Researcher: The target, "enzymatic polyprotein endonuclease reverse", possibly a single domain of it, is: MTAPVLKYPDFNEEFKVNTDASDYAIGAVLSQKPVGNNRPIAYASRVLSRAEQNYKTTEKELLAIVWAVKHFRPYVYGTKFKIISDHKPLIWLFNVNDPGSRLIRWRLKLEEYDYEIIHKAG

The starting antibody Fv is: VH: EVQLVESGGNLVQPGGSLRLSCEVSGFTDDNDILSWVRQAPGQGLEWLSIIADESLTKYAESVKDRFTISRPDSKNTLYLQMNSLRAEDTGTYFCARPDVESDYGIDVWGQGTTVTVSS VL: DIQMTQSPSSLSASVGDRVTITCQASQDVGSNLNWYQQKPGKAPKLLIYGASNLHTGVSSKFSGSGSGTHFTLTISSLQPEDIATYYCQQIKHDPLSFGGGTKVEIK

Co-folded model of the target and the binder:
């Protein structure tokens, strides 16, 4: 099985972090887009705690991002990278200020990174 | 295609309460952002509220303490609970879907439901 | 709250005329401005998003321009079906305010 084989990172190419959340777990893929091929570098996932399983969908999706960026810190810290989500409310959250909510405090944990959040159209 | 259908508009006395409903059909993406916009008779559009889920809601200052937007999990229904109604709340209330790919431009509107607040 | 001022509040023009409507924001909204058309008795229709992008299915007679605090909507050749009220909306700052509208009529 050669298709799912992970690749060595090329630190001259921009990293991407795709995240996903379900009722039970969160996951992420660190990758790069080489010419003609997707280039997966690392996969990560974890089971949500009982408290986290009760979070609303937007909260779980943002948790996935915060967790993934911290998990992939050795690759993405100090360089520009993209975060890709199909969860439309996250794009709005990053454009609108709402001081004091849990979502805003989680977003603040990303401030030390140089990222661009992108909505993946279906 | 996505359709939004409002209901629950009625005649109500000042100080009263009313709950508007918006049924969402034809769409397959349950993480859409939804919104309420109203229009007083002969007047312009007024944005009222927006919701993704219960953790992410916003309100216009004019309605913040009186109106509650909600969207129950696993339902295709958006609600607007309106309390302490005033004459200036009279108007047509539209259910709306802002599209993130069109810079939150509202690409789907309902036909509106009419609320009249008078004695 | 950010103020969105549309000018003129109403206008009359002849069929075939080029019509320009302006929208002024009291604060910088970048390119975060949308335009809508509302015909009498109908729900609004999205025309332009992000100041200048034509929404799918909208006639290219409509165009938008501007950034920051000054924006324009242009109808290149006014026709009877363009009789409507036009609204701008900014989406940068809470509340997501609409302008007061510009009513367009045929002479």
């Amino acid at each position: 099985m050669t298709a799912p084989v992970l690749k060595y990172p090329d630190f001259n190419e921009e990293f991407k972090v795709n995240t996903d959340a379900s009722d039970y777990a969160i996951g992420a893929v660190l990758s790069q887009k080489p010419v003609g091929n997707n280039r997966p570098i690392a996969y990560a996932s974890r089971v949500l705690s009982r408290a986290e399983q009760n979070y609303k969908t937007t909260e779980k999706e943002l948790l996935a991002i915060v967790w993934a960026v911290k998990h992939f810190r050795p690759y993405v810290y100090g360089t520009k990278f993209k975060i890709i989500s199909d969860h439309k409310p996250l794009i709005w959250l990053f454009n609108v200020n709402d001081p004091g909510s849990r979502l805003i405090r989680w977003r603040l944990k990303l401030e030390e990174y140089d990222y661009e959040i992108i909505h993946k159209a279906g | 295609e996505v359709q939004l259908v409002e209901s629950g508009g009625n005649l109500v006395q000042p100080g009263g309460s009313l709950r508007l409903s918006c049924e969402v059909s034809g769409f397959t993406d349950d993480n859409d952002i939804l919104s309420w916009v109203r229009q007083a008779p002969g007047q312009g559009l007024e944005w009222l509220s927006i919701i993704a889920d219960e953790s992410l809601t916003k309100y216009a200052e004019s309605v913040k303490d009186r109106f509650t937007i909600s969207r129950p999990d696993s339902k295709n229904t958006l609600y607007l609970q309106m309390n302490s109604l005033r004459a200036e709340d009279t108007g047509t209330y539209f259910c709306a879907r802002p599209d993130v790919e069109s810079d939150y431009g509202i690409d789907v509107w309902g036909q509106g439901t009419t609320v009249t607040v008078s004695s | 709250d950010i103020q969105m001022t549309q000018s003129p509040s109403s206008l009359s023009a002849s069929v075939g005329d080029r019509v320009t409507i302006t929208c002024q924001a009291s604060q910088d909204v970048g390119s975060n401005l949308n335009w809508y058309q509302q015909k009498p008795g109908k729900a609004p229709k999205l025309l332009i998003y992000g100041a200048s992008n034509l929404h799918t299915g909208v006639s290219s007679k409509f165009s938008g321009s501007g950034s920051g605090t000054h924006f324009t909507l242009t109808i290149s050749s006014l026709q009877p079906e363009d009789i409507a009220t036009y609204y701008c909306q900014q989406i940068k700052h809470d509340p997501l305010s609409f302008g007061g509208g510009t009513k367009v009529e045929i002479k």

Where do they meet?

Modeller: All structures and effects here are predictions, and real binding may differ. Numbering is sequential along each chain, and antibody residues are always marked heavy or light.

Heavy Ile33, Ile50 and Leu56 gather around target Trp92. Heavy Asp29 and Asp32 form salt bridges with target Lys88, heavy Glu54 pairs with target Lys56, and heavy Asp53 hydrogen-bonds to target Thr58.

Researcher: What does heavy asparagine 31 to arginine do?

Modeller: It is predicted to weaken binding. The asparagine hydrogen-bonds to target His87 and the Asp86 backbone, while the mutant cannot be placed reliably. A long, positive side chain may fit poorly so near target Lys88.

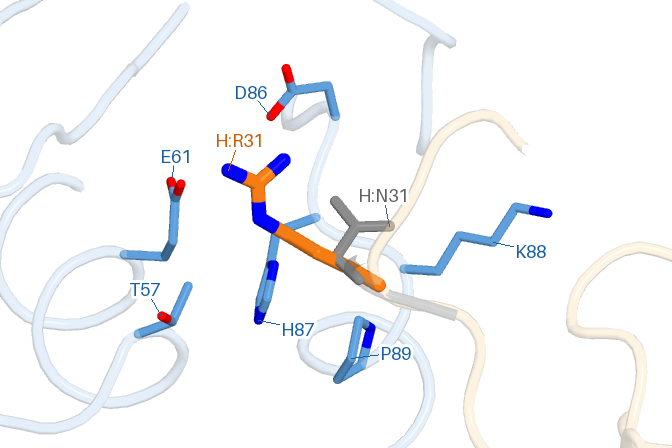
Heavy asparagine 31 to arginine near target Asp86 and His87, with the old side chain gray, the new orange and target residues blue. Here and below, any dashes link polar atoms that lie close in one sampled model; the description keeps to bonds found in a majority of the models.

Researcher: And heavy lysine 58 to tyrosine, heavy tyrosine 104 to aspartate and light asparagine 32 to arginine together?

Modeller: This mutant ranks higher and becomes the current lead. Heavy Tyr58 stays against target Trp92 and trades a salt bridge with Asp98 for a hydrogen bond. Heavy Asp104 gives up the tyrosine's packing and backbone hydrogen bonds at target Ile91 and Trp92. Light Arg32 reaches target Asn95 and hydrogen-bonds to its backbone, where asparagine has no lasting contact. This comparison cannot apportion the credit.

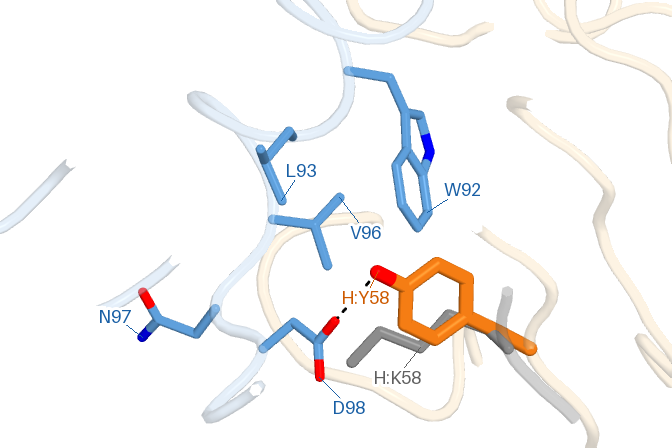
Heavy lysine 58 to tyrosine beside target Trp92 and Asp98.

Researcher: How about heavy isoleucine 33 to leucine, heavy aspartate 104 to tyrosine and light aspartate 94 to phenylalanine?

Modeller: The set is predicted to be tolerated without gain, so the current lead stands. Heavy Leu33 adds contact with target Pro89, heavy Tyr104 hydrogen-bonds to the target backbone, and light Phe94 covers target Trp92 and Val96. Light Arg32, however, stops packing against target Asn95, so gains and losses may cancel.

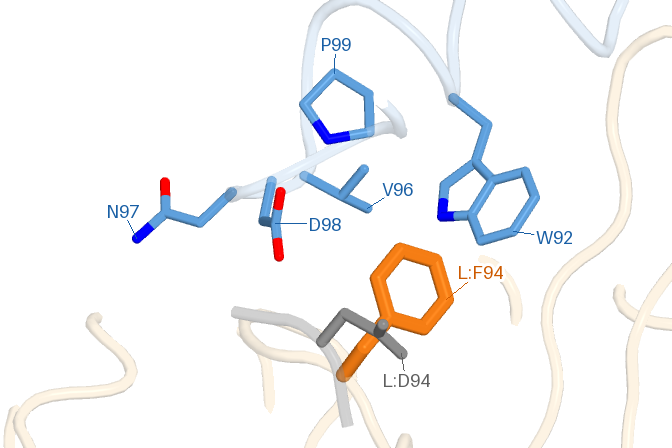
Light aspartate 94 to phenylalanine near target Trp92 and Val96.

Researcher: Heavy leucine 56 to isoleucine?

Modeller: It ranks about level and is not kept. Both isomers touch target Leu103, and isoleucine's extra contact with target Thr58 brings no evident benefit.

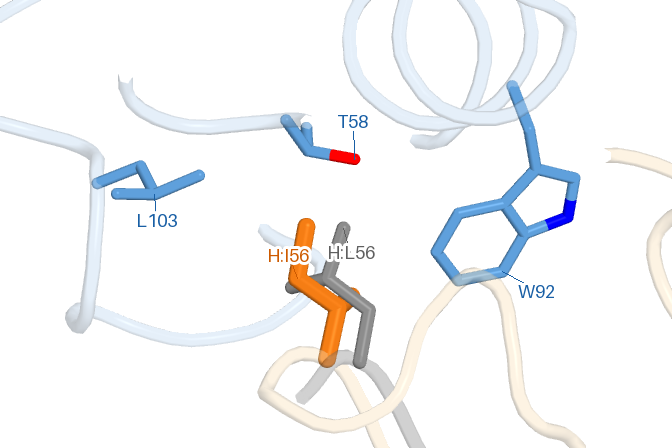
Heavy leucine 56 to isoleucine with target Thr58 and Leu103.

Researcher: What of heavy aspartate 32 to glutamine, isoleucine 50 to leucine and leucine 56 to glycine?

Modeller: That mutant is predicted to bind far worse. In the current lead these positions meet target Lys88, Trp92 and Leu103 respectively. The mutant's placement is uncertain. Removing both a charge and a hydrophobic side chain is plausibly costly, but no single substitution can be blamed.

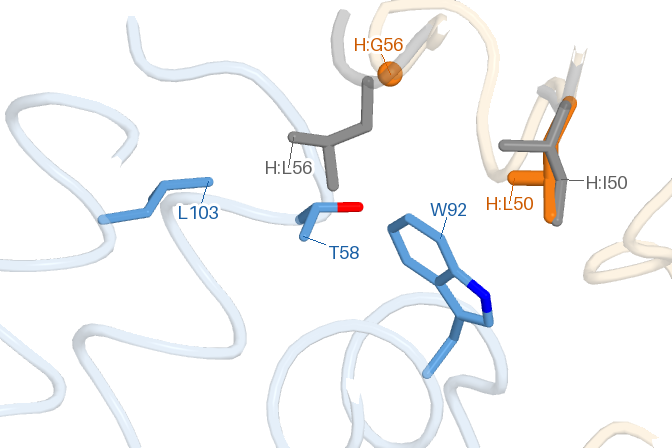
Heavy leucine 56 to glycine and isoleucine 50 to leucine, overlaid on the earlier pose near target Trp92 and Leu103.

Researcher: And heavy aspartate 53 to asparagine?

Modeller: The calculation strongly disfavors it. Aspartate hydrogen-bonds to both the side chain and backbone of target Thr58, and with asparagine no dependable complex emerges. The two are nearly the same size, so the site probably needs the charge or both acceptor oxygens of the carboxylate.

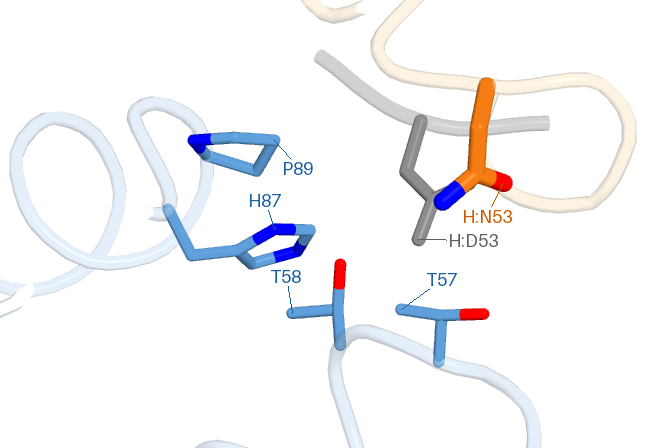
Heavy aspartate 53 to asparagine, overlaid on the earlier pose near target Thr58.

Researcher: What about heavy isoleucine 33 to threonine?

Modeller: It ranks far lower. Isoleucine rests against target Trp92, whereas the mutant finds no convincing position. Threonine keeps the branched shape but is smaller and polar, likely a poor partner for the indole ring.

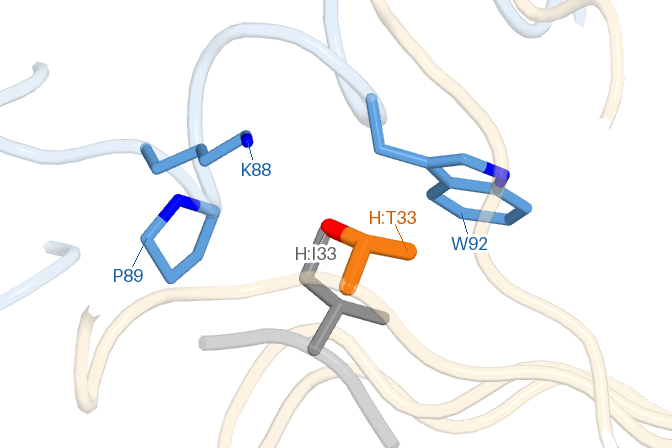
Heavy isoleucine 33 to threonine beside target Pro89 and Trp92.

Researcher: Heavy isoleucine 33 to valine, isoleucine 50 to leucine and aspartate 53 to phenylalanine?

Modeller: Together they are predicted to be severely damaging. Two contacts with target Trp92 are altered, and phenylalanine cannot supply the hydrogen bonds to target Thr58. That loss might suffice, given the asparagine result, but there is no trustworthy structure and the effects are not separated.

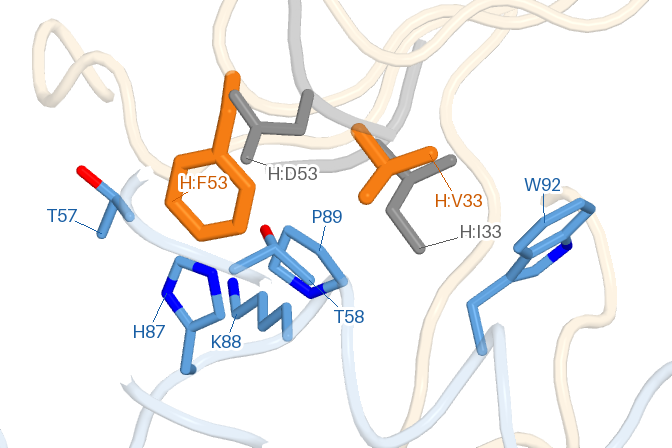
Heavy aspartate 53 to phenylalanine and isoleucine 33 to valine, overlaid on the earlier pose near target Thr58 and Trp92.

Researcher: What does light aspartate 94 to isoleucine do?

Modeller: It is predicted to strengthen binding and joins the current lead. Aspartate only grazes target Val96 and Asn97, while isoleucine packs against target Trp92 and Val96. A hydrocarbon probably suits this nonpolar patch better than a charge. Phenylalanine reaches the same residues, but its companion substitutions obscure its own effect.

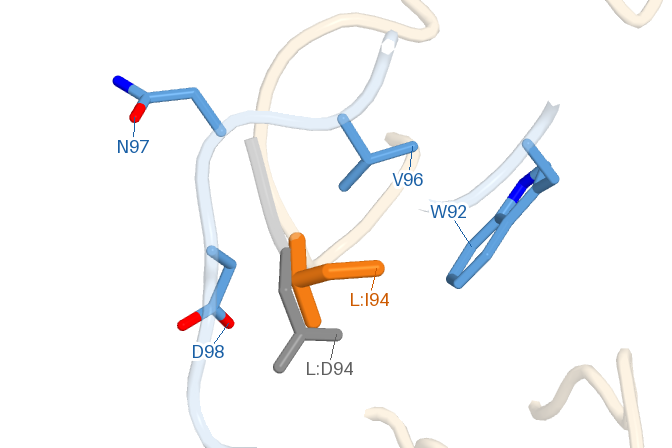
Light aspartate 94 to isoleucine beside target Trp92 and Val96.

Researcher: And light leucine 96 to tyrosine?

Modeller: This one ranks lower. Leucine just brushes target Trp92, and tyrosine adds packing and a hydrogen bond there. Yet light Arg32 loses its hydrogen bond to target Asn95, and heavy Asp53 its contact with target Pro89. The larger ring may shift the surrounding interface.

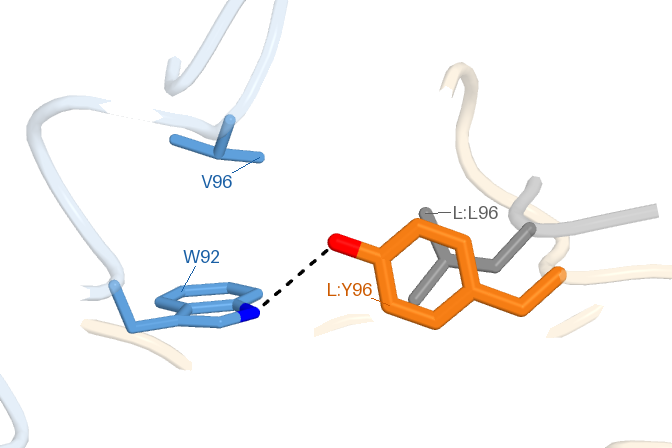
Light leucine 96 to tyrosine with target Trp92 and Val96.

Researcher: How does heavy isoleucine 33 to threonine fare in the current lead?

Modeller: It is again disfavored by the calculation, though less sharply. Threonine scarcely reaches target Trp92, and heavy Glu101 no longer packs against target His119. This supports a need for nonpolar bulk at heavy position 33.

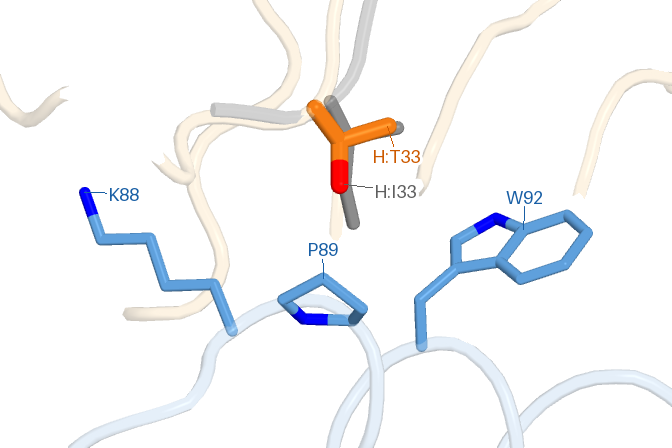
Heavy isoleucine 33 to threonine near target Lys88, Pro89 and Trp92.

Researcher: Heavy tyrosine 58 to valine?

Modeller: The mutant is predicted to bind better and becomes the current lead. Both residues contact target Trp92, so the difference may lie with their neighbours. Heavy Asp53 regains its hydrogen bond to the target Thr58 backbone, heavy Ser55 meets target Glu59, and heavy Leu56 meets Trp92, although heavy Ala52 and Asp53 lose some packing. The smaller residue perhaps lets the loop settle better.

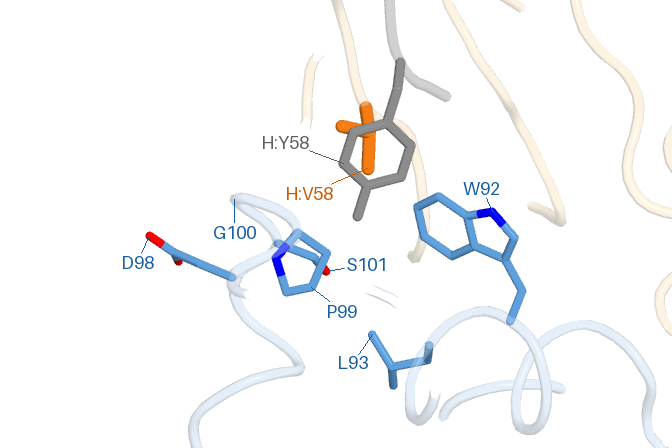
Heavy tyrosine 58 to valine beside target Trp92 and Asp98.

Researcher: What about light arginine 32 to asparagine?

Modeller: This reversion is predicted to weaken binding, so arginine stays. It lies against target Asn95, which the shorter asparagine apparently cannot reach consistently. This isolates the arginine's value, at least in the current lead.

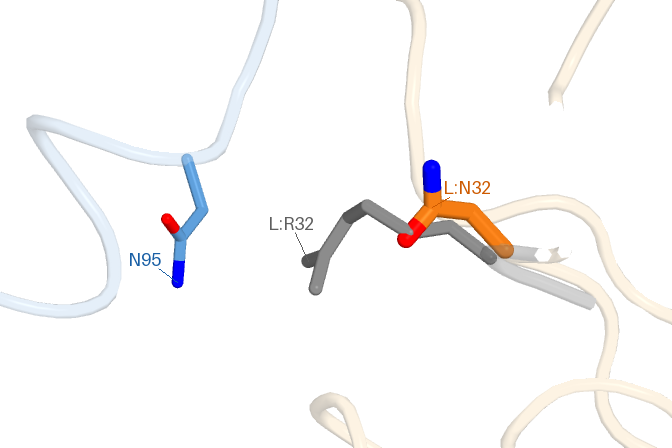
Light arginine 32 to asparagine near target Asn95.

Researcher: And heavy aspartate 32 to asparagine?

Modeller: The substitution is predicted to be damaging. The salt bridge to target Lys88 becomes a hydrogen bond, and that lysine now sits near the positive heavy Arg97. The acid probably offsets their repulsion. Heavy Asp53 and Ser55 also lose contacts.

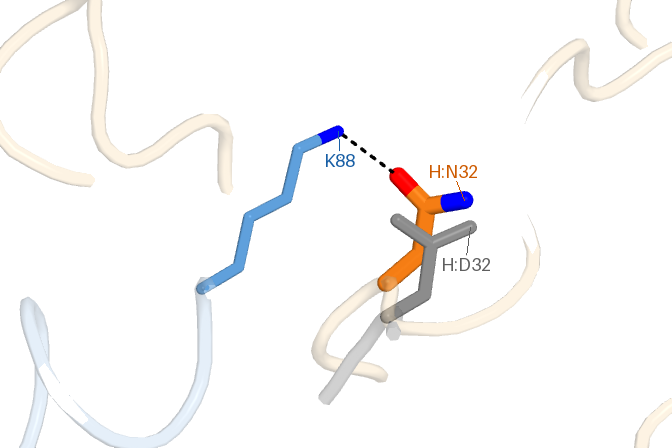
Heavy aspartate 32 to asparagine beside target Lys88.

Researcher: Light lysine 92 to arginine?

Modeller: The ranking hardly moves, and lysine stays. Both pack against target Asn97 and form a backbone-to-backbone hydrogen bond with it, which presumably depends little on the side chain.

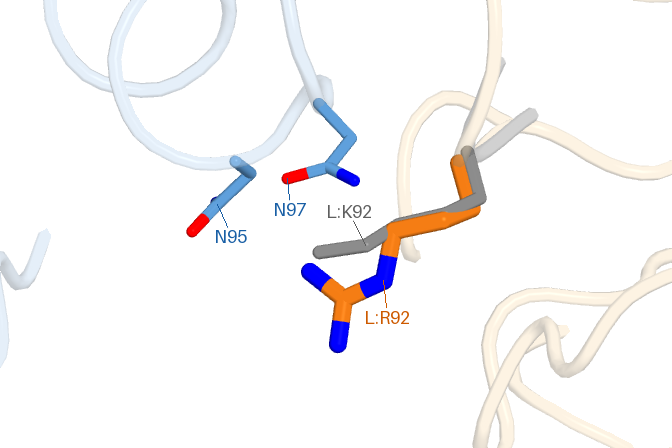
Light lysine 92 to arginine near target Asn95 and Asn97.

Researcher: Which design is best overall?

Modeller: The one carrying heavy Val58 and Asp104 with light Arg32 and Ile94. It ranks far higher than the start and has a confidently predicted interface: VH: EVQLVESGGNLVQPGGSLRLSCEVSGFTDDNDILSWVRQAPGQGLEWLSIIADESLTVYAESVKDRFTISRPDSKNTLYLQMNSLRAEDTGTYFCARPDVESDDGIDVWGQGTTVTVSS VL: DIQMTQSPSSLSASVGDRVTITCQASQDVGSRLNWYQQKPGKAPKLLIYGASNLHTGVSSKFSGSGSGTHFTLTISSLQPEDIATYYCQQIKHIPLSFGGGTKVEIK

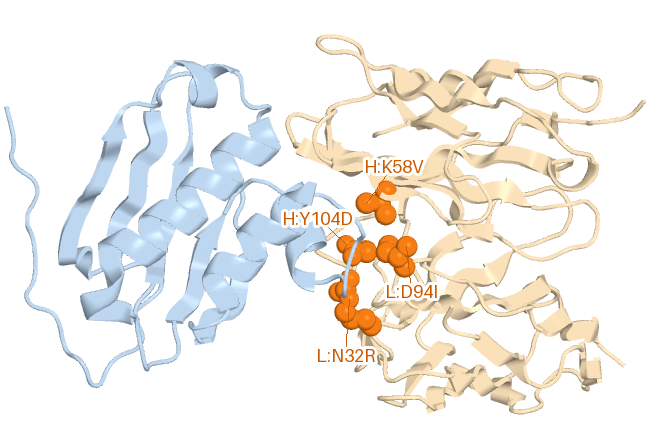
The final complex, with the target pale blue, the binder pale orange and side chains that differ from the start as orange spheres.

Researcher: So what does this target want from a binder?

Modeller: The predictions favor aliphatic side chains around target Trp92, here heavy Ile33, Ile50, Leu56 and Val58 plus light Ile94. They also favor two acidic anchors, heavy Asp32 for target Lys88 and heavy Asp53 for target Thr58, and the long reach of light Arg32 toward target Asn95. They argue against neutralizing either anchor, a small polar residue at heavy 33, arginine at heavy 31 and tyrosine at light 96. Extra contact with Trp92 seems to pay only when the surrounding polar contacts survive.